A histidine sat at one edge of the binding site on the target, a DUF4087 domain-containing protein from Cronobacter. It belonged to a set of strands that also displayed isoleucine, leucine and cysteine side chains, with lysines and aspartates nearby. The binder was a 76-residue helical miniprotein.

Target sequence: MIKYNLFLFLLLCPFFTFSKEIRCGWLENPTPSNIWLADKDGEWVISLQGDREAIGIERLSGFSEKEYLNTNGNYGYGCACLLVDIDKAGGFITKIYHSDNVSLAKCKNDAALKATTSKILKEYYEK

Starting binder sequence: QLSVDEVILRAYETLEDRKDGKISKEEAQEKKAALRAALASLEDLRKKYGYFMSDSNASEYDAKLSFARRALEEIQ

The predicted pose of the binder on its target:
């Protein structure tokens, strides 16, 4: 009788894989070179001034004026979905493959983003 | 049944394979058509079962449906 050892079977499985994720939320850029994505799960750093920057940051699309909340000159907040690599333990988006800008209404009306939306709208109306 | 995330992922994989010359235009259009059918099914599910979704899940799903449509439109 041929028996397969569970231990041997587990050794044939990959222990580690990277997979791309789609993350949607507020794309926050209130100051130069400081960019986060705030989604339902948390805030994910894309860029910190003078420190780190996601590979493929140039793939972030510009927003039309009507779909962007300017709070500091040309800086502010938009709504986007990103296809990314993410370091969940570190809290970083490490690579951006594609982006899609989304209407502000999608983020404004998302109850899971309510705390972030409230912060952003307060900043926008008090500027 | 593909998820909306899988439609987006496969759409961009198809686009990149076409740009890299790994698949023909005909192969890319066949994959695009299959993914459009999958997306249509997901849009029908959204219409049929949207009442049972939380507002947050519905908003996120709608944003991802839009992303999937745009990704498929990029495949030439």
């Amino acid at each position: 009788m041929i028996k397969y050892n569970l231990f041997l079977f587990l050794l044939l499985c990959p222990f580690f894989t990277f997979s791309k994720e789609i993350r949607c939320g507020w794309l926050e850029n209130p100051t130069p070179s400081n960019i986060w994505l705030a989604d339902k799960d948390g805030e994910w750093v894309i860029s910190l001034q003078g420190d780190r920057e996601a590979i493929g940051i140039e793939r972030l699309s510009g927003f039309s004026e009507k779909e962007y909340l300017n709070t500091n000159g040309n800086y502010g907040y938009g709504c986007a979905c990103l296809l990314v690599d993410i370091d969940k333990a570190g809290g970083f988006i490490t690579k951006i493959y594609h982006s899609d800008n989304v209407s502000l209404a999608k983020c404004k009306n998302d109850a899971a983003l309510k705390a972030t939306t409230s912060k952003i709208l307060k900043e926008y109306y008090e500027k | 049944q593909l998820s909306v995330d899988e439609v987006i992922l496969r759409a961009y994989e198809t686009l990149e394979d076409r740009k890299d010359g790994k698949i023909s235009k005909e192969e890319a259009q066949e994959k695009k058509a299959a993914l459009r059918a999958a997306l249509a099914s997901l849009e029908d599910l959204r219409k049929k079962y949207g009442y049972f979704m939380s507002d947050s899940n519905a908003s996120e799903y709608d944003a991802k449906l839009s992303f999937a449509r745009r990704a498929l439109e990029e495949i030439q």

Every structure and binding outcome described here was predicted by computation, and none was measured. Each trial altered the current lead, initially the starting design, and was compared with it. All substitutions were in the binder, while three-letter residue names denote the target unless marked otherwise.

## Trial 1

The first trial changed glutamate 60 to aspartate, lysine 64 to arginine and phenylalanine 67 to tyrosine, all in helix 3. The glutamate had formed a salt bridge with Lys40, the lysine had rested on Ile22 and Cys24, and the phenylalanine had lain among Ile22, Cys81 to Leu83 and His98 to Asp100. Together they were predicted to destabilize the complex severely. No reliable pose emerged, so the cause remained unclear.

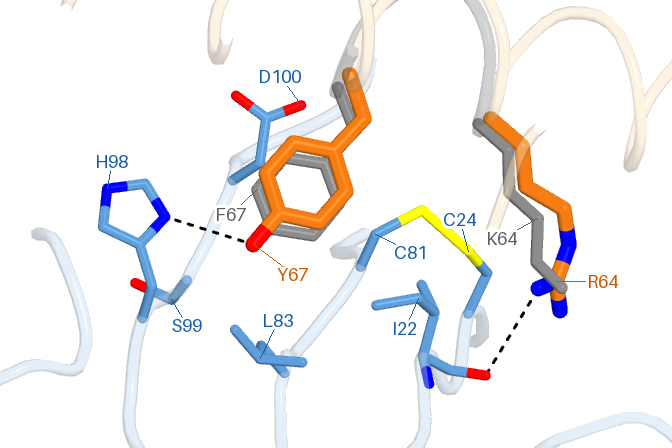
Tyrosine 67 and arginine 64 near Ile22, Cys24 and His98, with old side chains gray, new ones orange and target residues blue. These views use one predicted model apiece and draw its polar contacts as dashes; only those that persist from model to model count as bonds in the text.

## Trial 2

Helix 3 next received serine 59 to phenylalanine, serine 66 to aspartate and phenylalanine 67 to tyrosine. Serine 59 had hydrogen-bonded to the Lys106 backbone and touched Asp110, serine 66 had grazed Asp100, and phenylalanine 67 had covered the strands. A large destabilization was predicted. The binder could not be placed with confidence, leaving no contacts to explain it.

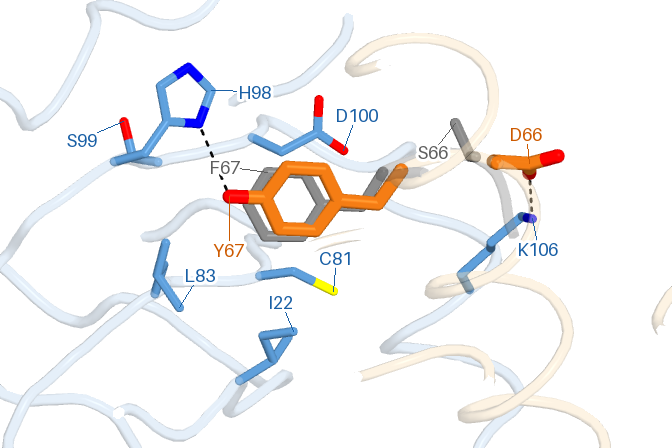
Tyrosine 67 and aspartate 66 with His98, Asp100 and Lys106.

## Trial 3

Helix 1 took isoleucine 8 to methionine and glutamate 16 to leucine, and helix 3 took arginine 70 to methionine. The isoleucine had contacted Ile22, the glutamate had brushed Lys20 and His98, and the arginine had paired with Asp100. The variant was predicted to destabilize the complex greatly and had no dependable pose. Methionine cannot form a salt bridge, which may have contributed.

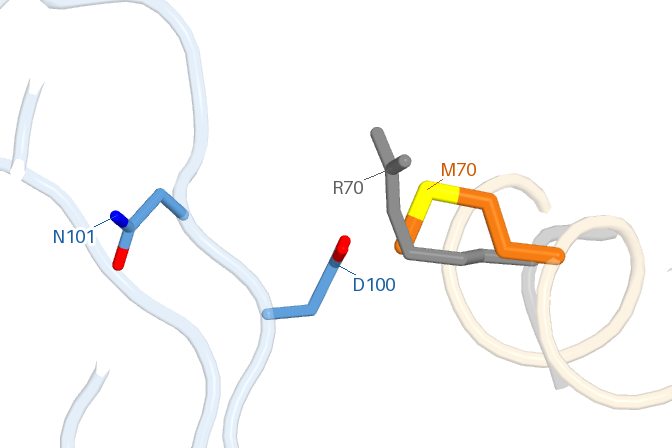
Methionine 70, overlaid on the earlier pose, beside Asp100 and Asn101.

## Trial 4

Tyrosine 12 to tryptophan replaced a helix 1 ring lying on Leu83 and His98. In helix 3, glutamate 60 to serine and aspartate 62 to alanine replaced contacts with Lys40 and Lys106, respectively. The prediction was a much less stable complex, with an uncertain pose. Either the bulkier ring or the removal of two acids facing lysines could have been responsible.

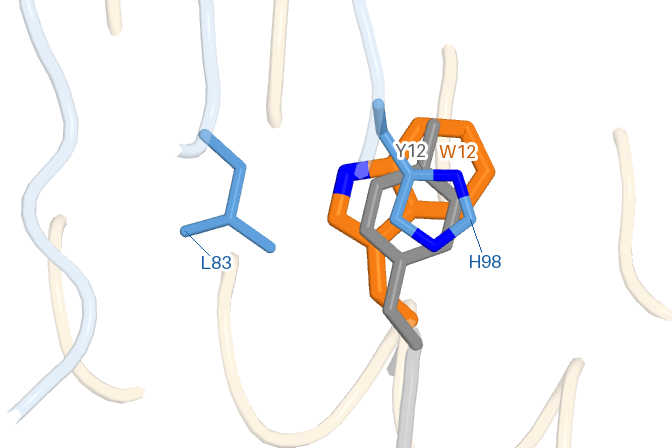
Tryptophan 12 beside Leu83 and His98.

## Trial 5

This trial combined isoleucine 8 to leucine, against Ile22, with glutamate 30 to alanine, away from the interface in helix 2, and phenylalanine 67 to tyrosine, over the strands. These modest changes were predicted to destabilize the complex sharply. With no settled pose, the reason could not be traced.

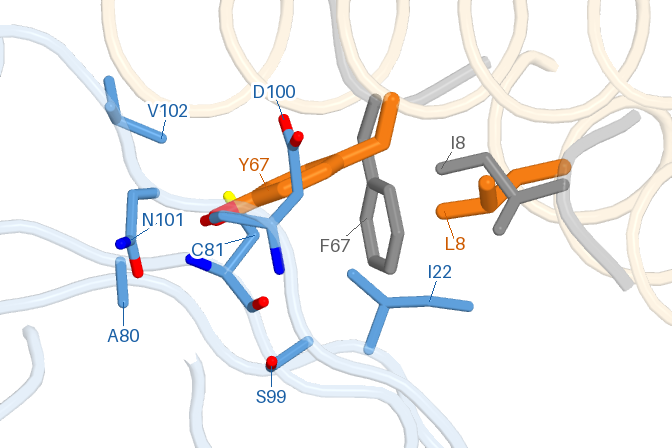
Tyrosine 67 and leucine 8, overlaid on the earlier pose, near Ile22, Cys81 and Asp100.

## Trial 6

Glutamate 60 to aspartate and phenylalanine 67 to tyrosine returned, joined in helix 3 by alanine 71 to methionine. The glutamate had paired with Lys40 and the phenylalanine had covered the strands, while the alanine had no steady partner. The set was predicted to stabilize the complex greatly and became the current lead.

Aspartate 60 bridged both Lys40 and Lys106, despite the nearby like charge of Asp110. Tyrosine 67 hydrogen-bonded to the side chain and backbone of His98, methionine 71 packed against that histidine, and the binder's Tyr12 gained Lys20 and Tyr97. Serine 59 lost its hydrogen bond. Enclosing His98 plausibly helped, but tyrosine 67 had appeared in three unfavorable variants, so any benefit depended on its company.

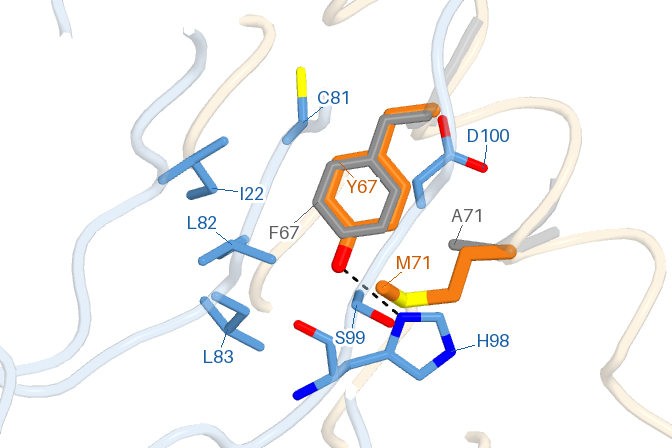
Tyrosine 67 and methionine 71 with Ile22, Leu83 and His98.

## Trial 7

Aspartate 44 to threonine in helix 2 and asparagine 57 to threonine in the following loop altered residues without steady target contacts. Serine 59 to phenylalanine replaced one that now only skimmed Lys106 and Asp110. A more stable complex was predicted, and all three were carried forward. Phenylalanine 59 packed on both of those residues, while neither threonine engaged the target. Added contact area was the likeliest explanation, though the ring was not tested alone.

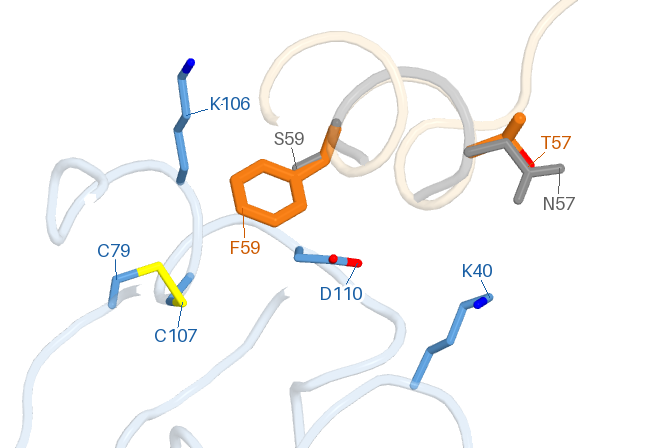
Phenylalanine 59 and threonine 57 near Lys106 and Asp110.

## Trial 8

Isoleucine 8 to leucine, at Ile22, accompanied lysine 31 to arginine, outside the interface, and serine 56 to isoleucine. This loop serine had hydrogen-bonded to Asp110 and the Ala112 backbone. The combination was predicted to destabilize the complex markedly. Leucine 8 still met Ile22, while isoleucine 56 rested on Ala111 and Ala112. Trading two hydrogen bonds for nonpolar contact probably cost the most.

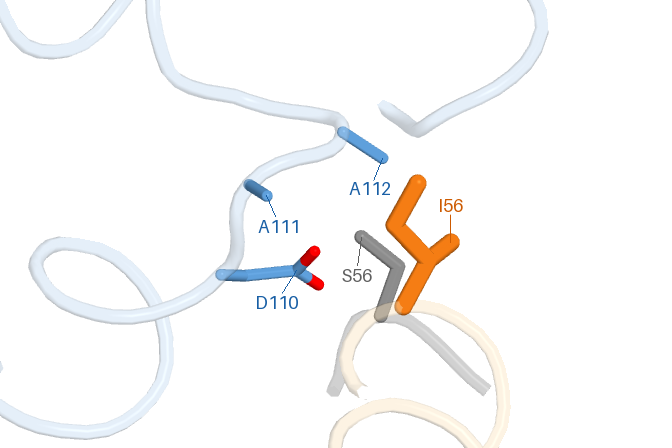
Isoleucine 56 with Asp110, Ala111 and Ala112.

## Trial 9

Arginine 36 to glutamine in helix 2 and serine 66 to aspartate changed residues with no lasting target contact, and lysine 64 to arginine changed one lying on Ile22 and Cys24. Predicted stability was essentially unchanged, and the current lead was kept. Arginine 64 added a hydrogen bond to the Ile22 backbone, and aspartate 66 paired with Lys106. Repulsion between the arginine and Lys40 may have offset these gains.

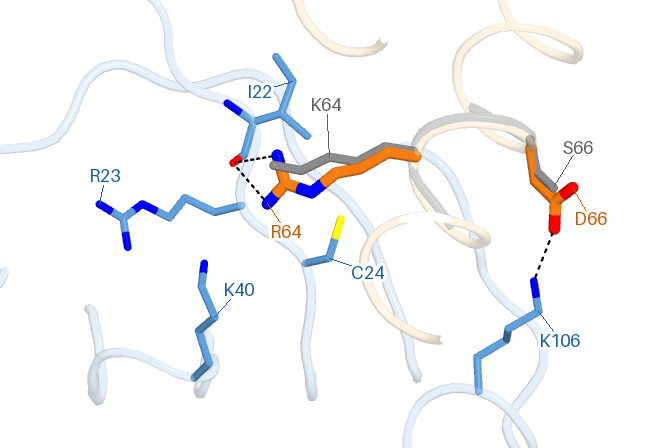
Arginine 64 and aspartate 66 with Ile22, Lys40 and Lys106.

## Trial 10

Tyrosine 12 to serine shortened a side chain spanning Lys20, Leu83, Tyr97 and His98. With it came lysine 64 to arginine, over Ile22 and Cys24, and arginine 70 to threonine, at the Asp100 salt bridge. Strong destabilization was predicted, with no credible pose. Since arginine 64 had just been tolerated, the missing ring and salt bridge were the likelier causes.

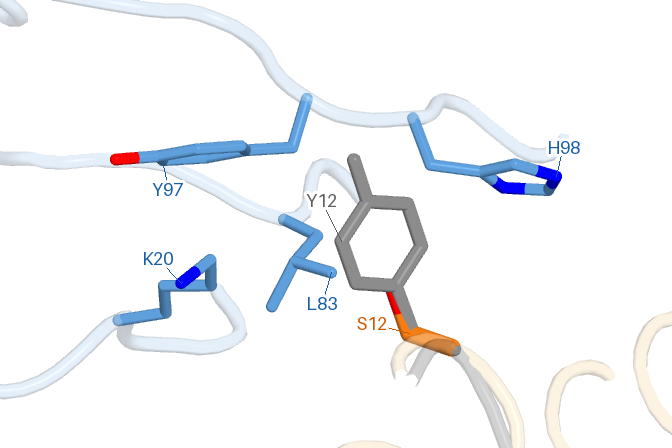
Serine 12, overlaid on the earlier pose, with Lys20, Leu83, Tyr97 and His98.

## Trial 11

Isoleucine 8 to leucine, facing Ile22, was tried with methionine 53 to proline and aspartate 55 to glycine, at loop positions lacking steady contacts. The three were predicted to stabilize the complex and entered the current lead.

Leucine 8 kept its Ile22 contact, proline 53 made none, and the backbone of glycine 55 hydrogen-bonded to Lys40. The binder's Thr57 took over the hydrogen bond to Asp110 from its Ser56. Proline restricts a backbone and glycine frees it, so the pair may have reshaped the loop favorably.

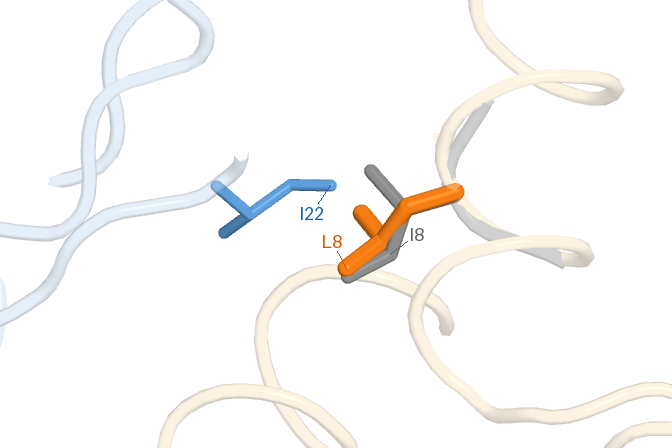
Leucine 8 beside Ile22.

## Trial 12

The substitutions were leucine 9 to glutamine in helix 1, phenylalanine 59 to tryptophan and lysine 64 to glutamate. The leucine had touched Lys20 and Ile22, the phenylalanine Asn109 and Asp110, and the lysine Ile22 and Cys24. The complex was predicted to be far less stable, and its pose was unresolved. Poorer nonpolar cover for Ile22 or crowding by the tryptophan might have explained this.

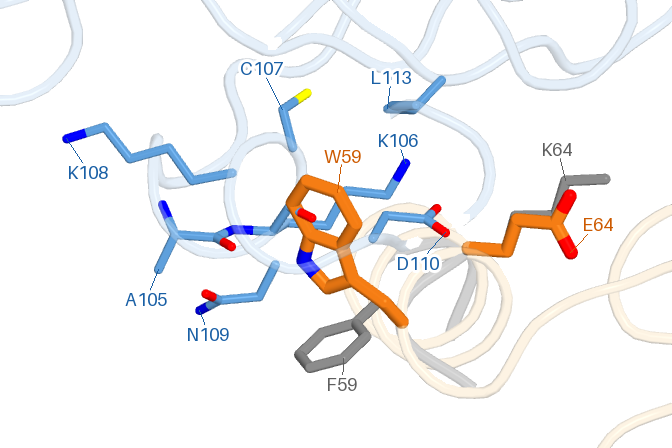
Tryptophan 59 and glutamate 64, overlaid on the earlier pose, with Lys106, Asn109 and Asp110.

## Trial 13

Lysine 19 to alanine, at a non-contacting helix 1 position, joined phenylalanine 59 to glycine, against Asn109 and Asp110, and arginine 70 to serine, opposite Asp100. These were predicted to destabilize the complex. Glycine 59 scarcely reached Asp110, and serine 70 offered Asp100 a hydrogen bond in place of a salt bridge. Both losses probably mattered, and glycine may also have loosened helix 3.

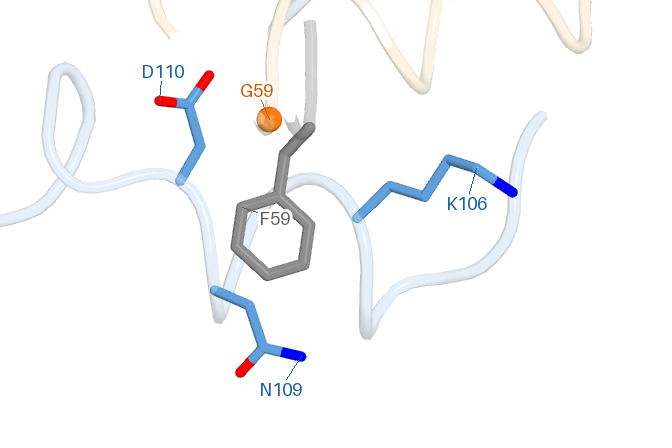
Glycine 59 with Lys106, Asn109 and Asp110.

## Trial 14

Leucine 9 to glutamate and tyrosine 12 to proline altered the helix 1 face covering Lys20, Ile22 and His98, while arginine 70 to phenylalanine replaced the partner of Asp100. A severe loss of stability was predicted, and no trustworthy pose was found. Proline tends to break helices, and neither of the other replacements preserved its position's chemistry, so several causes were plausible.

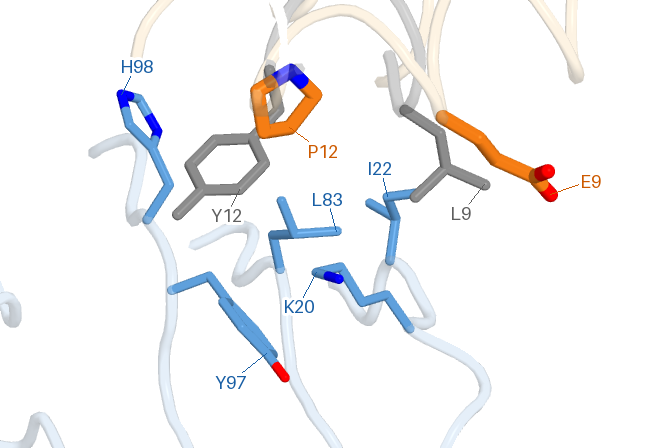
Proline 12 and glutamate 9, overlaid on the earlier pose, with Lys20, Ile22 and His98.

## Trial 15

Helix 3 received phenylalanine 59 to glutamate, aspartate 60 to asparagine and glutamate 74 to glutamine. The original residues had, respectively, packed on Asn109 and Asp110, paired with Lys106 and hydrogen-bonded to His98. The set was predicted neither to stabilize nor to destabilize the complex appreciably, and was not adopted.

Glutamate 59 packed on Lys106, Asn109 and Asp110, suggesting that this position did not require a ring. Asparagine 60 gave up the salt bridge but also the repulsion from Asp110, which glutamate 59 now met. Glutamine 74 kept its hydrogen bond.

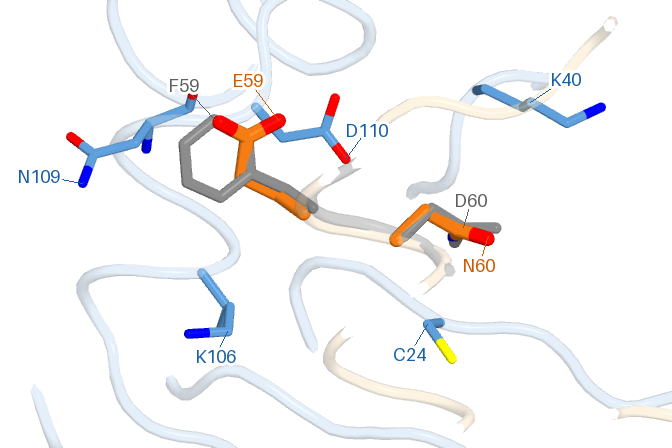
Glutamate 59 and asparagine 60 with Lys106, Asn109 and Asp110.

## Trial 16

Leucine 9 to valine, glycine 55 to alanine and glutamate 74 to leucine changed residues that had packed on Lys20 and Ile22, bonded to Lys40 and bonded to His98, respectively. Predicted stability stayed about level, and the current lead stood. Valine 9 reached only Lys20, both hydrogen bonds disappeared, and the binder's Tyr67 lost its bond to the His98 backbone. A new salt bridge from the binder's Glu13 to Lys20 may have compensated.

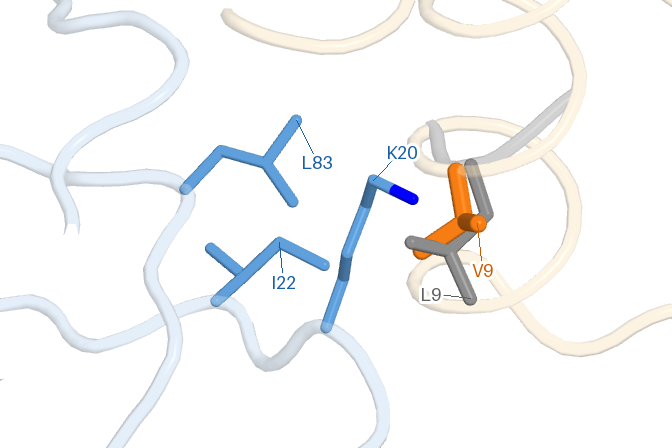
Valine 9 with Lys20, Ile22 and Leu83.

## The resulting design

The best design came from trial 11 and carried the substitutions of trials 6, 7 and 11. It was predicted, with a confidently modelled interface, to form a much more stable complex than the starting design.

Final binder sequence: QLSVDEVLLRAYETLEDRKDGKISKEEAQEKKAALRAALASLETLRKKYGYFPSGSTAFDYDAKLSYARRMLEEIQ

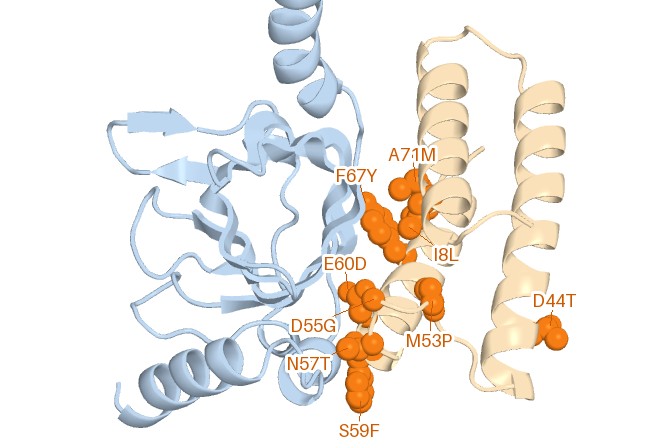
The final complex, with the target pale blue, the binder pale orange and side chains that differ from the start as orange spheres.

## What the target favored

The predictions favored a binder that enclosed His98 with tyrosines at positions 12 and 67 and methionine at 71, with tyrosine 67 succeeding only once methionine 71 was present. Ile22 was covered by aliphatic side chains at 8 and 9 and the long chain of lysine 64. At the polar margin, the favored arrangement had arginine 70 opposite Asp100, aspartate 60 near Lys106, a sizeable side chain at 59, and a loop whose serine 56 or threonine 57 could hydrogen-bond to Asp110. Positions 9, 55, 60, 64 and 74 tolerated some variation.

The predictions argued against replacing tyrosine 12 or arginine 70, placing a nonpolar residue at 56, or reducing position 59 to glycine. Because every trial changed three residues, these preferences remained inferences from combinations.